Interface edits in a minibinder against an Elsinoe EthD domain-containing protein

The target was an EthD domain-containing protein from Elsinoe.

Target sequence: MPTHDASHWTTKSRDDYVFQLLHPRSAEGNFNFDYFFNVHLQKTNDVFKPASLIQTLITRADPTTDFLVVATFIFSDEKRFRKAIDSPEGQALFADVANFSPATPTVVSGVVVREH

Starting binder sequence: MKFKSPEDLFERFFKLAGENSDKDLAEKKELFEEVLSAYSPEERKEFEAYVEGLKDTVFGIFLQYLLRN

Predicted structure:
């Protein structure tokens, strides 16, 4: 069992990886929530669950922000996530955004470094 | 079908992807390549440079993948 080396940025649980999509406020009024919840998120489950998805959070951003919807996907294995995104099936998910939004979301992603 | 700007062509491709949601990636690639064939090599190169310089947008990442594969 490795000893703790006092690094501020390491955890001892696992290397969770967060993948967030920030849908812009400019999509308001033209964002198809029914397709998003009932079709797109099922497609994300089909691709991401085999790739170590452990949680999905869909947040309605506060109306004062530049964002409308934030989709957060949490994975327990960054390498499996990256392989899924780099696959044709993962890239088809990226293309599917055009079916429910008039504007492409921004990607923000990274490794979880601290859980409090 | 005149080249207005790389930004305009990016938005056109985004709309085409939505209008052709029933097509697979290979079919979408064919569609986009047909559209690109109407533009000069210089215009295509300008568009590709624009796409390479995009910040991490979902559709920008998709276009980079699609045009390389």
């Amino acid at each position: 069992m490795p000893t703790h080396d006092a690094s501020h940025w390491t955890t001892k649980s696992r290397d969770d990886y967060v993948f967030q999509l920030l849908h812009p406020r400019s999509a308001e009024g033209n964002f198809n929530f029914d397709y998003f919840f009932n079709v797109h998120l099922q497609k994300t489950n089909d691709v991401f669950k085999p790739a170590s998805l452990i949680q999905t959070l869909i947040t309605r951003a506060d109306p004062t922000t530049d964002f409308l919807v934030v989709a957060t996907f949490i994975f327990s294995d960054e390498k499996r996530f990256r392989k899924a995104i780099d696959s044709p099936e993962g890239q088809a998910l990226f293309a599917d955004v055009a079916n429910f939004s008039p504007a492409t979301p921004t990607v923000v992603s990274g490794v979880v470094v601290r859980e409090h | 079908m005149k080249f207005k700007s790389p930004e305009d062509l990016f938005e056109r491709f985004f709309k085409l992807a939505g209008e052709n949601s029933d097509k697979d990636l290979a079919e979408k690639k064919e569609l986009f390549e047909e559209v690109l064939s109407a533009y000069s090599p210089e215009e295509r190169k300008e568009f590709e440079a624009y796409v390479e310089g995009l910040k991490d947008t979902v559709f920008g990442i998709f276009l980079q993948y699609l045009l390389r594969n």

All structures and outcomes here were computed, so each change in binding is a prediction rather than a measurement.

1. The starting binder received D56G and F62V. D56, in a loop, had made a backbone-to-backbone hydrogen bond with target V107, and F62, in helix 4, had rested against target Q91 and A95. The pair was predicted to be strongly deleterious. No reliable bound arrangement emerged. Glycine may have loosened the loop, or valine may have covered too little of the target helix.

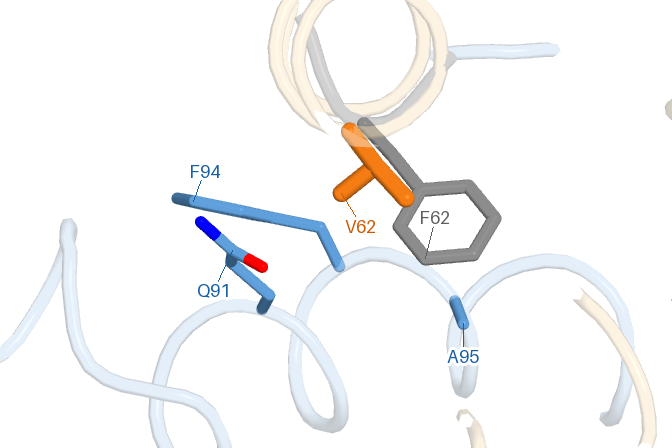
Binder edit F62V beside target Q91, F94 and A95, with the old side chain gray, the new one orange and target residues blue. The close-ups each come from a single predicted structure, whose polar contacts are dashed; the text follows the consensus of the predictions, so the two can differ.

2. L25E changed a helix 2 leucine that touched target P88 and A92, and Y65F changed a helix 4 tyrosine lying against target Q91. These edits were predicted to destabilize the complex greatly. Binder E25 hydrogen-bonded to the backbone of target A92, while F65 kept the tyrosine's contact. Losing the leucine's nonpolar packing was a plausible cost, though the missing hydroxyl could also have mattered.

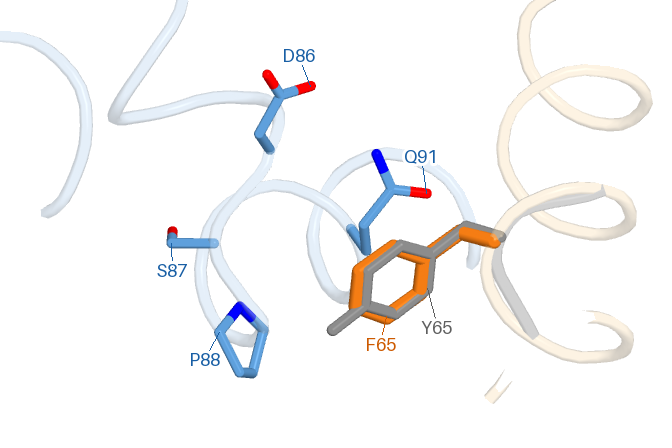
Y65F near target D86, S87, P88 and Q91.

3. This design combined F14K, D56G, T57S and I61E. F14, in helix 1, had lain across target V97, A98 and the S101–T104 loop, while binder D56, T57 and I61 had met target V107, T104 and F94, respectively. The set was predicted to be highly deleterious, and the binder could not be placed with confidence. Putting charges at two hydrophobic contacts probably contributed.

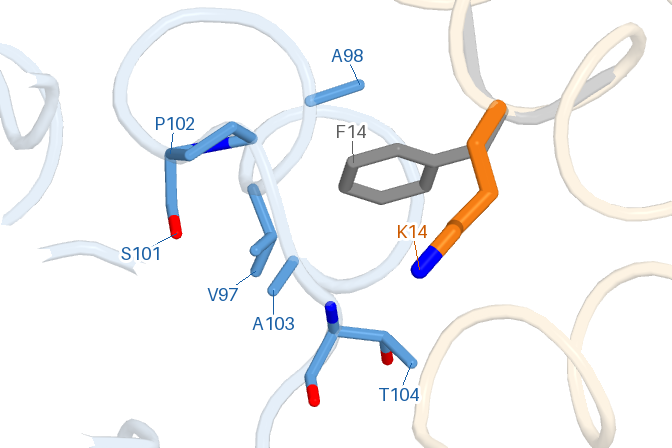
F14K overlaid on the earlier pose, with target V97, A98 and S101–T104.

4. F59A and F62Q replaced two aromatic residues of helix 4. F59 had contacted target T104 through packing and a backbone hydrogen bond, and F62 had covered target Q91 and A95. A large destabilization was predicted, with no dependable model of the complex. The rings may have supplied nonpolar surface needed for the interface or the binder's own fold.

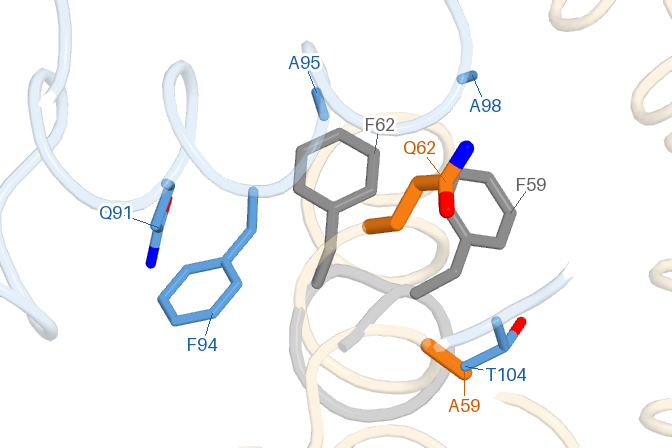
F62Q and F59A with target Q91, F94, A95, A98 and T104.

5. G18Y was paired with V58I. G18, in helix 1, had grazed target A98 and N99. V58, in helix 4, had sat against target L21, F94 and P105, its backbone bonded to target T104 and P105. The edits were predicted to be strongly deleterious. Y18 reached target S101 and P102, and I58 added target V97 and V107, but binder F10, F14 and L25 each lost some packing. The extra bulk may have shifted the binder out of its seat.

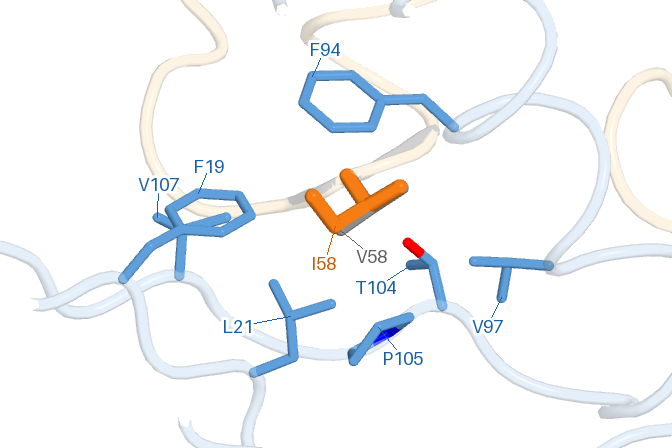
V58I among target L21, F94, V97, P105 and V107.

6. F14S, A17I, V58P and I61R came next. F14 had covered the target loop around P102, A17 had brushed target A98 and N99, and V58 and I61 had shared target F94. The combination was predicted to destabilize the complex severely and gave no trustworthy pose. Proline lacks the amide hydrogen that position 58 probably donated to target P105, although the lost ring or the new charge could have been as costly.

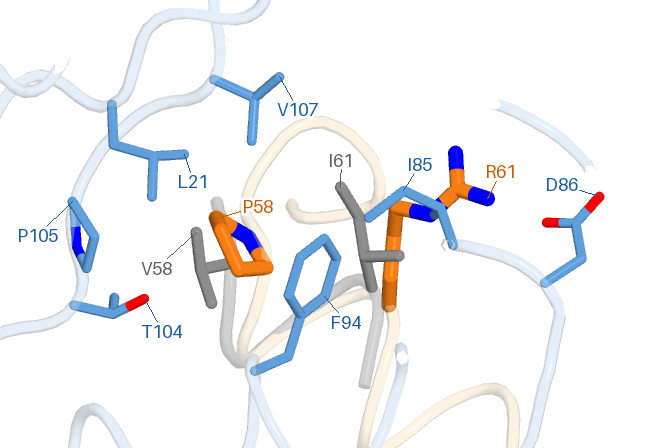
V58P and I61R overlaid on the earlier pose, near target L21, D86, F94 and P105.

7. The edits were F10M, F14L and G18A in helix 1, with L25T in helix 2. Both phenylalanines had touched target T104, G18 had lain near target N99, and L25 had met target P88 and A92. The predicted effect was strongly deleterious. Without a credible bound model, thinner hydrophobic packing was only a tentative explanation.

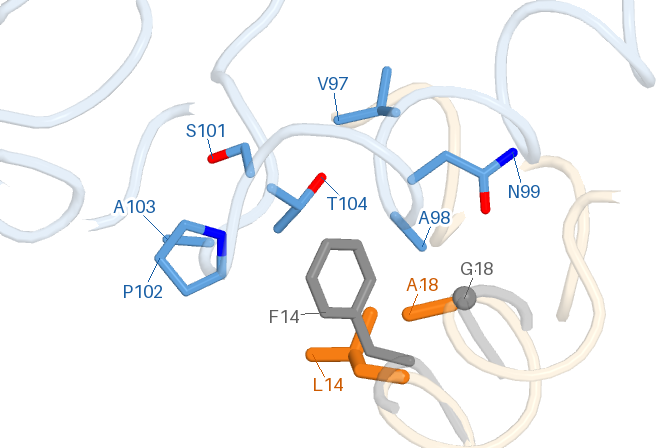
F14L and G18A overlaid on the earlier pose, with target V97–N99 and S101–T104.

8. F14Y and D56N were made on the starting binder, still the best design so far. F14 had spanned target V97, A98 and S101–T104, and D56 had paired with the backbone of target V107. The edits were predicted to be beneficial, and both were carried forward. Y14 kept most of the ring's packing and added hydrogen bonds to the backbone of target S101 and A103, while N56 retained the bond to target V107. The hydroxyl likely helped by satisfying exposed polar groups of the target loop, though removing the aspartate's charge may also have contributed.

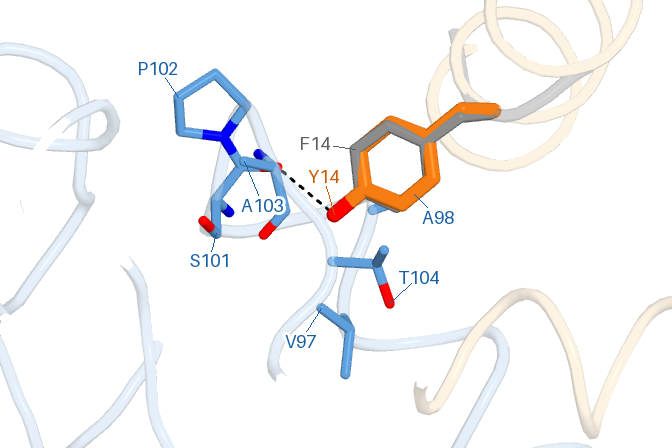
F14Y against target V97, A98 and S101–T104.

9. Y14W, V58L, I61T and Y65K were combined. Y14 had bonded to target S101 and A103, V58 and I61 had leaned on target F94, and Y65 on target Q91. They were predicted to destabilize the complex greatly. W14 lost the bond to target A103, and L58 the bond to target T104. T61 left the interface, and K65 only skimmed target D86. Larger residues at binder positions 14 and 58 may have fitted poorly just as helix 4 lost packing further along.

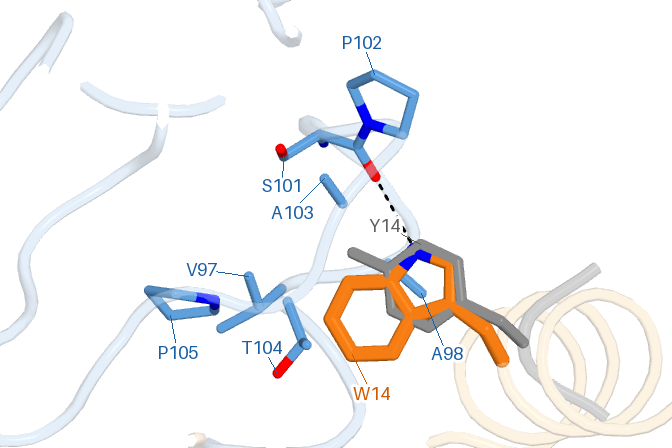
Y14W beside target V97, A98 and S101–P105.

10. V58A shortened the valine facing target L21, F94 and P105, and Y65R replaced the tyrosine on target Q91. Together they were predicted to be deleterious. A58 gave up target L21 but kept its backbone bonds, R65 formed a salt bridge with target D86, and binder I61 gained target V107. These mixed changes did not clearly explain the result.

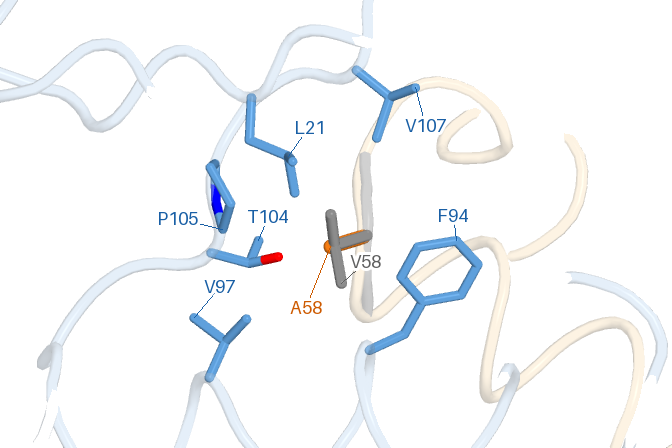
V58A among target L21, F94, P105 and V107.

11. V58A, again at the site lined by target L21, F94 and P105, was now joined by K28I, at a helix 2 lysine that had just reached target A95. This pair was predicted to stabilize the complex, and both edits entered the best design so far. A58 behaved as before, I61 again gained target V107, and I28 made no lasting target contact. Alanine may have let helix 4 settle closer, or isoleucine may have firmed the binder's fold. The contrast with design 10 had to arise at binder position 28, 65 or both.

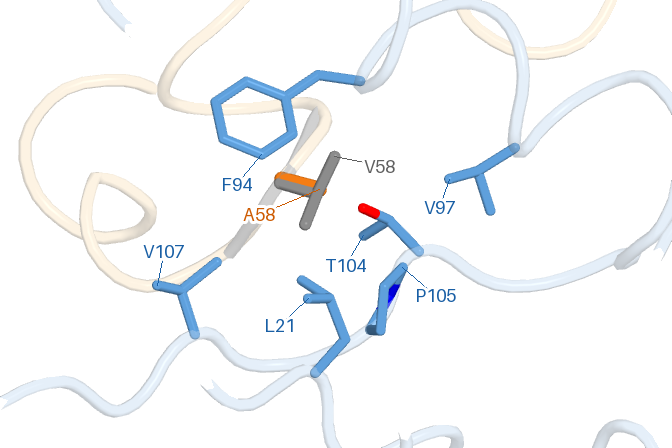
V58A with target L21, F94, V97, T104, P105 and V107.

12. A58G and F59M altered neighbours in helix 4 that had touched target F94 and P105, and target T104, respectively. The change was predicted to be neutral and was not kept. G58 lost its packing but held its backbone bonds, and M59 preserved the contacts with target T104. Binder A17, G18 and S21 gained contacts at target A95 or N99, perhaps offsetting the loss. The backbone at position 58 seemed to matter more than the methyl group.

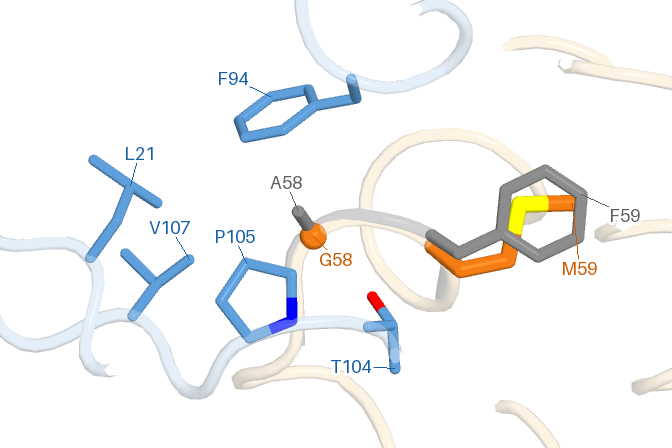
A58G and F59M near target F94, T104 and P105.

13. This design carried Y14I, G18A, S21E and L25F. Y14 had gripped the target S101–T104 loop, G18 had bordered target N99, loop residue S21 had hydrogen-bonded to that asparagine, and L25 had met target P88 and A92. The edits were predicted to be highly deleterious, and no convincing pose was found. Isoleucine could offer neither the tyrosine's flat ring nor its hydroxyl, one likely cause among several.

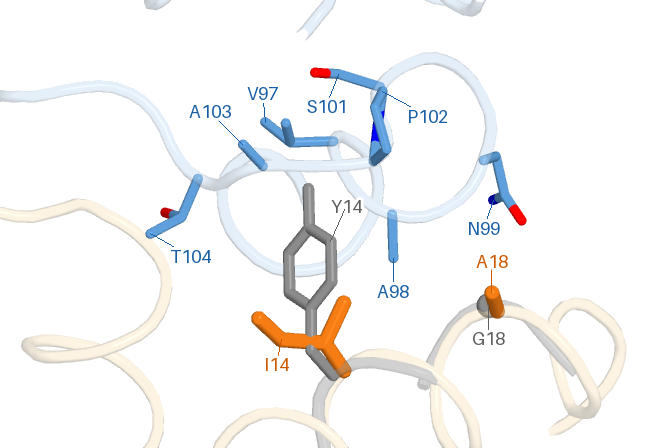
Y14I and G18A overlaid on the earlier pose, with target V97–N99 and S101–T104.

14. I61Q and L63A both fell in helix 4, where I61 had bridged target F94 and V107 and L63 had no persistent target contact. They were predicted to destabilize the complex. Q61 kept only target F94, A63 stayed off the interface, and binder F10 and Y14 lost contacts with the target loop. A polar amide may have suited this hydrophobic patch poorly, or trimming L63 may have disturbed the binder's internal packing.

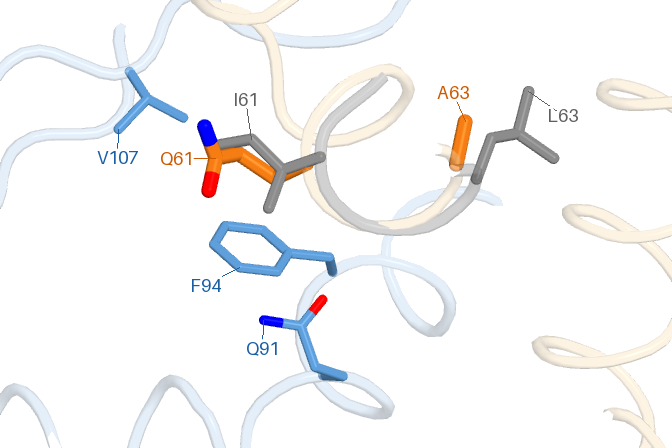
I61Q and L63A with target Q91, F94 and V107.

15. L54E, A58V, I61A and Y65S were made together. L54, in helix 3, had no regular target partner. A58 had touched target F94 and P105, I61 target F94 and V107, and Y65 target Q91. The set was predicted to be deleterious. V58 reached nothing new, A61 lost contact, and E54 and S65 merely grazed target T104 and Q91, respectively. Reduced packing along helix 4 was the likeliest reason.

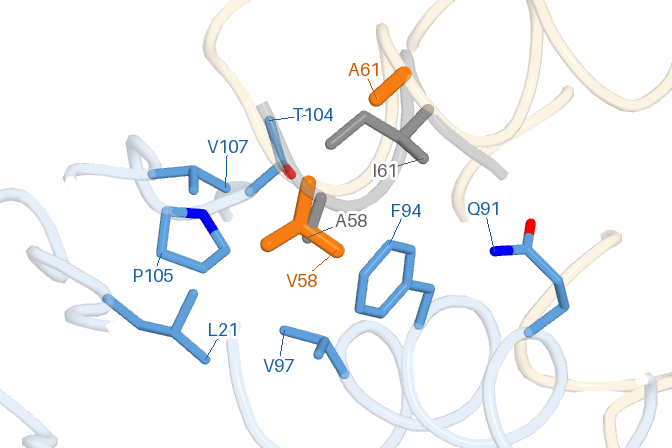
A58V and I61A near target Q91, F94, P105 and V107.

16. The edits were F3E near the N terminus, E27T in helix 2, and Q64I and Y65R in helix 4. Only Y65 had a steady partner, target Q91. The combination was predicted to be beneficial, and all four edits were retained. R65 still lay on target Q91 and engaged target D86 through a salt bridge and a hydrogen bond to its backbone. Binder A17 and S21 gained target A95 and G18 bonded to target N99, though A58 lost its bond to target T104. Charge pairing plausibly helped, but the same salt bridge had appeared in design 10, so the accompanying edits or the earlier K28I probably mattered too.

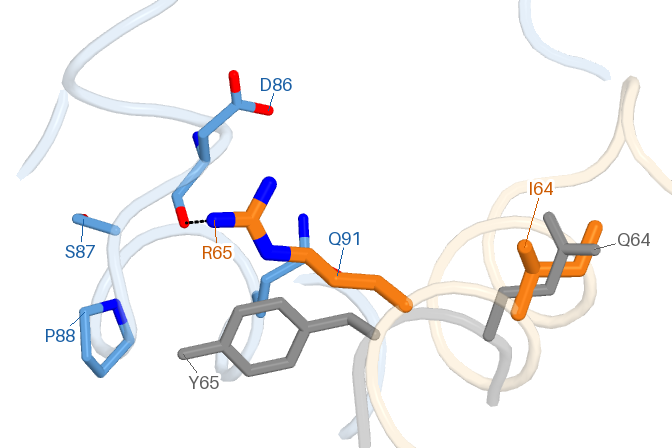
Y65R and Q64I beside target D86, S87, P88 and Q91.

17. E19R changed a helix 1 residue at the edge of target N99, and S21E changed the serine that nestled against target A95 and hydrogen-bonded to target D96 and N99. They were predicted to destabilize the complex strongly. R19 bonded to target N99 through its backbone, but E21 made no stable contact, and binder F10, A17 and G18 lost interactions. Glutamate was probably too long for the serine's place and may have been repelled by target D96.

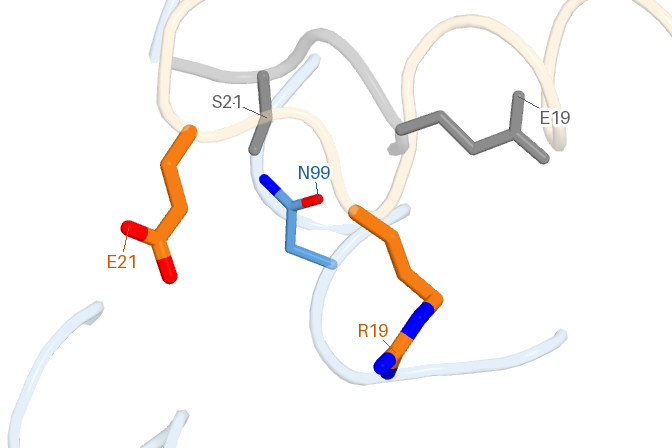
S21E and E19R near target N99, with the old binder overlaid on the new pose.

18. F59L and R65E replaced the phenylalanine on target T104 and the arginine on target D86 and Q91. The pair was predicted to be deleterious. L59 kept the phenylalanine's contacts, whereas E65 retained only target Q91. Reversing the charge beside target D86 was the probable cause, although the edits were not separated.

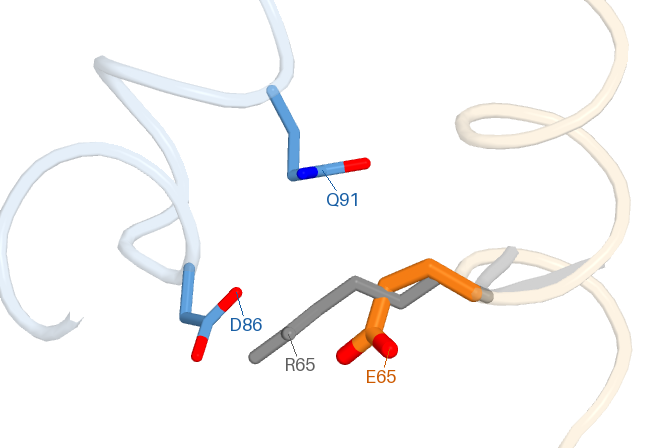
R65E with target D86 and Q91.

The best design overall was design 16, which carried F3E, F14Y, E27T, K28I, D56N, V58A, Q64I and Y65R. Together these edits were predicted to stabilize the complex greatly relative to the start, and the interface was modelled with confidence.

Final binder sequence: MKEKSPEDLFERFYKLAGENSDKDLATIKELFEEVLSAYSPEERKEFEAYVEGLKNTAFGIFLIRLLRN

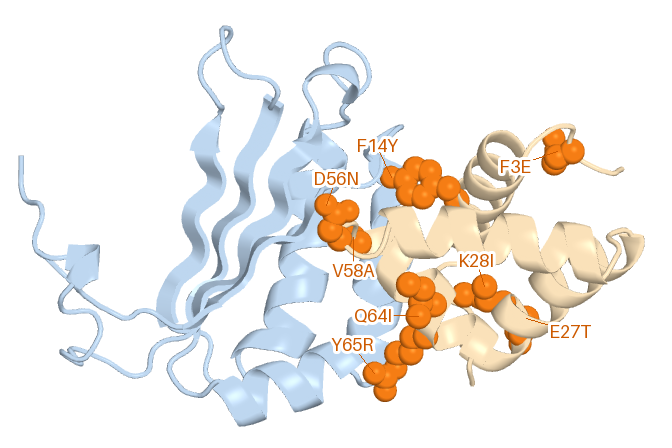
The final complex, with the target pale blue, the binder pale orange and side chains that differ from the start as orange spheres.

The predictions favored a binder that held the target's S101–P105 loop and covered the helix beside it, although every preference was inferred from grouped edits. At binder position 14 they favored tyrosine, which could both pack on that loop and hydrogen-bond to its backbone. Binder positions 56, 58 and 59 supplied backbone bonds to target V107, P105 and T104, and a small residue such as alanine sufficed at 58. Hydrophobic side chains suited binder positions 61 and 62, over target F94, and position 25, near target P88. Binder G18 and S21 fitted the close polar approach to target N99, and arginine at 65 complemented target D86 in the final background.

The predictions disfavored designs that removed the ring at binder position 14 or 62, put a large residue or proline at 58, enlarged 18, made 25 or 61 polar, shortened 61, or placed glutamate at 21 or 65, near the target's aspartates.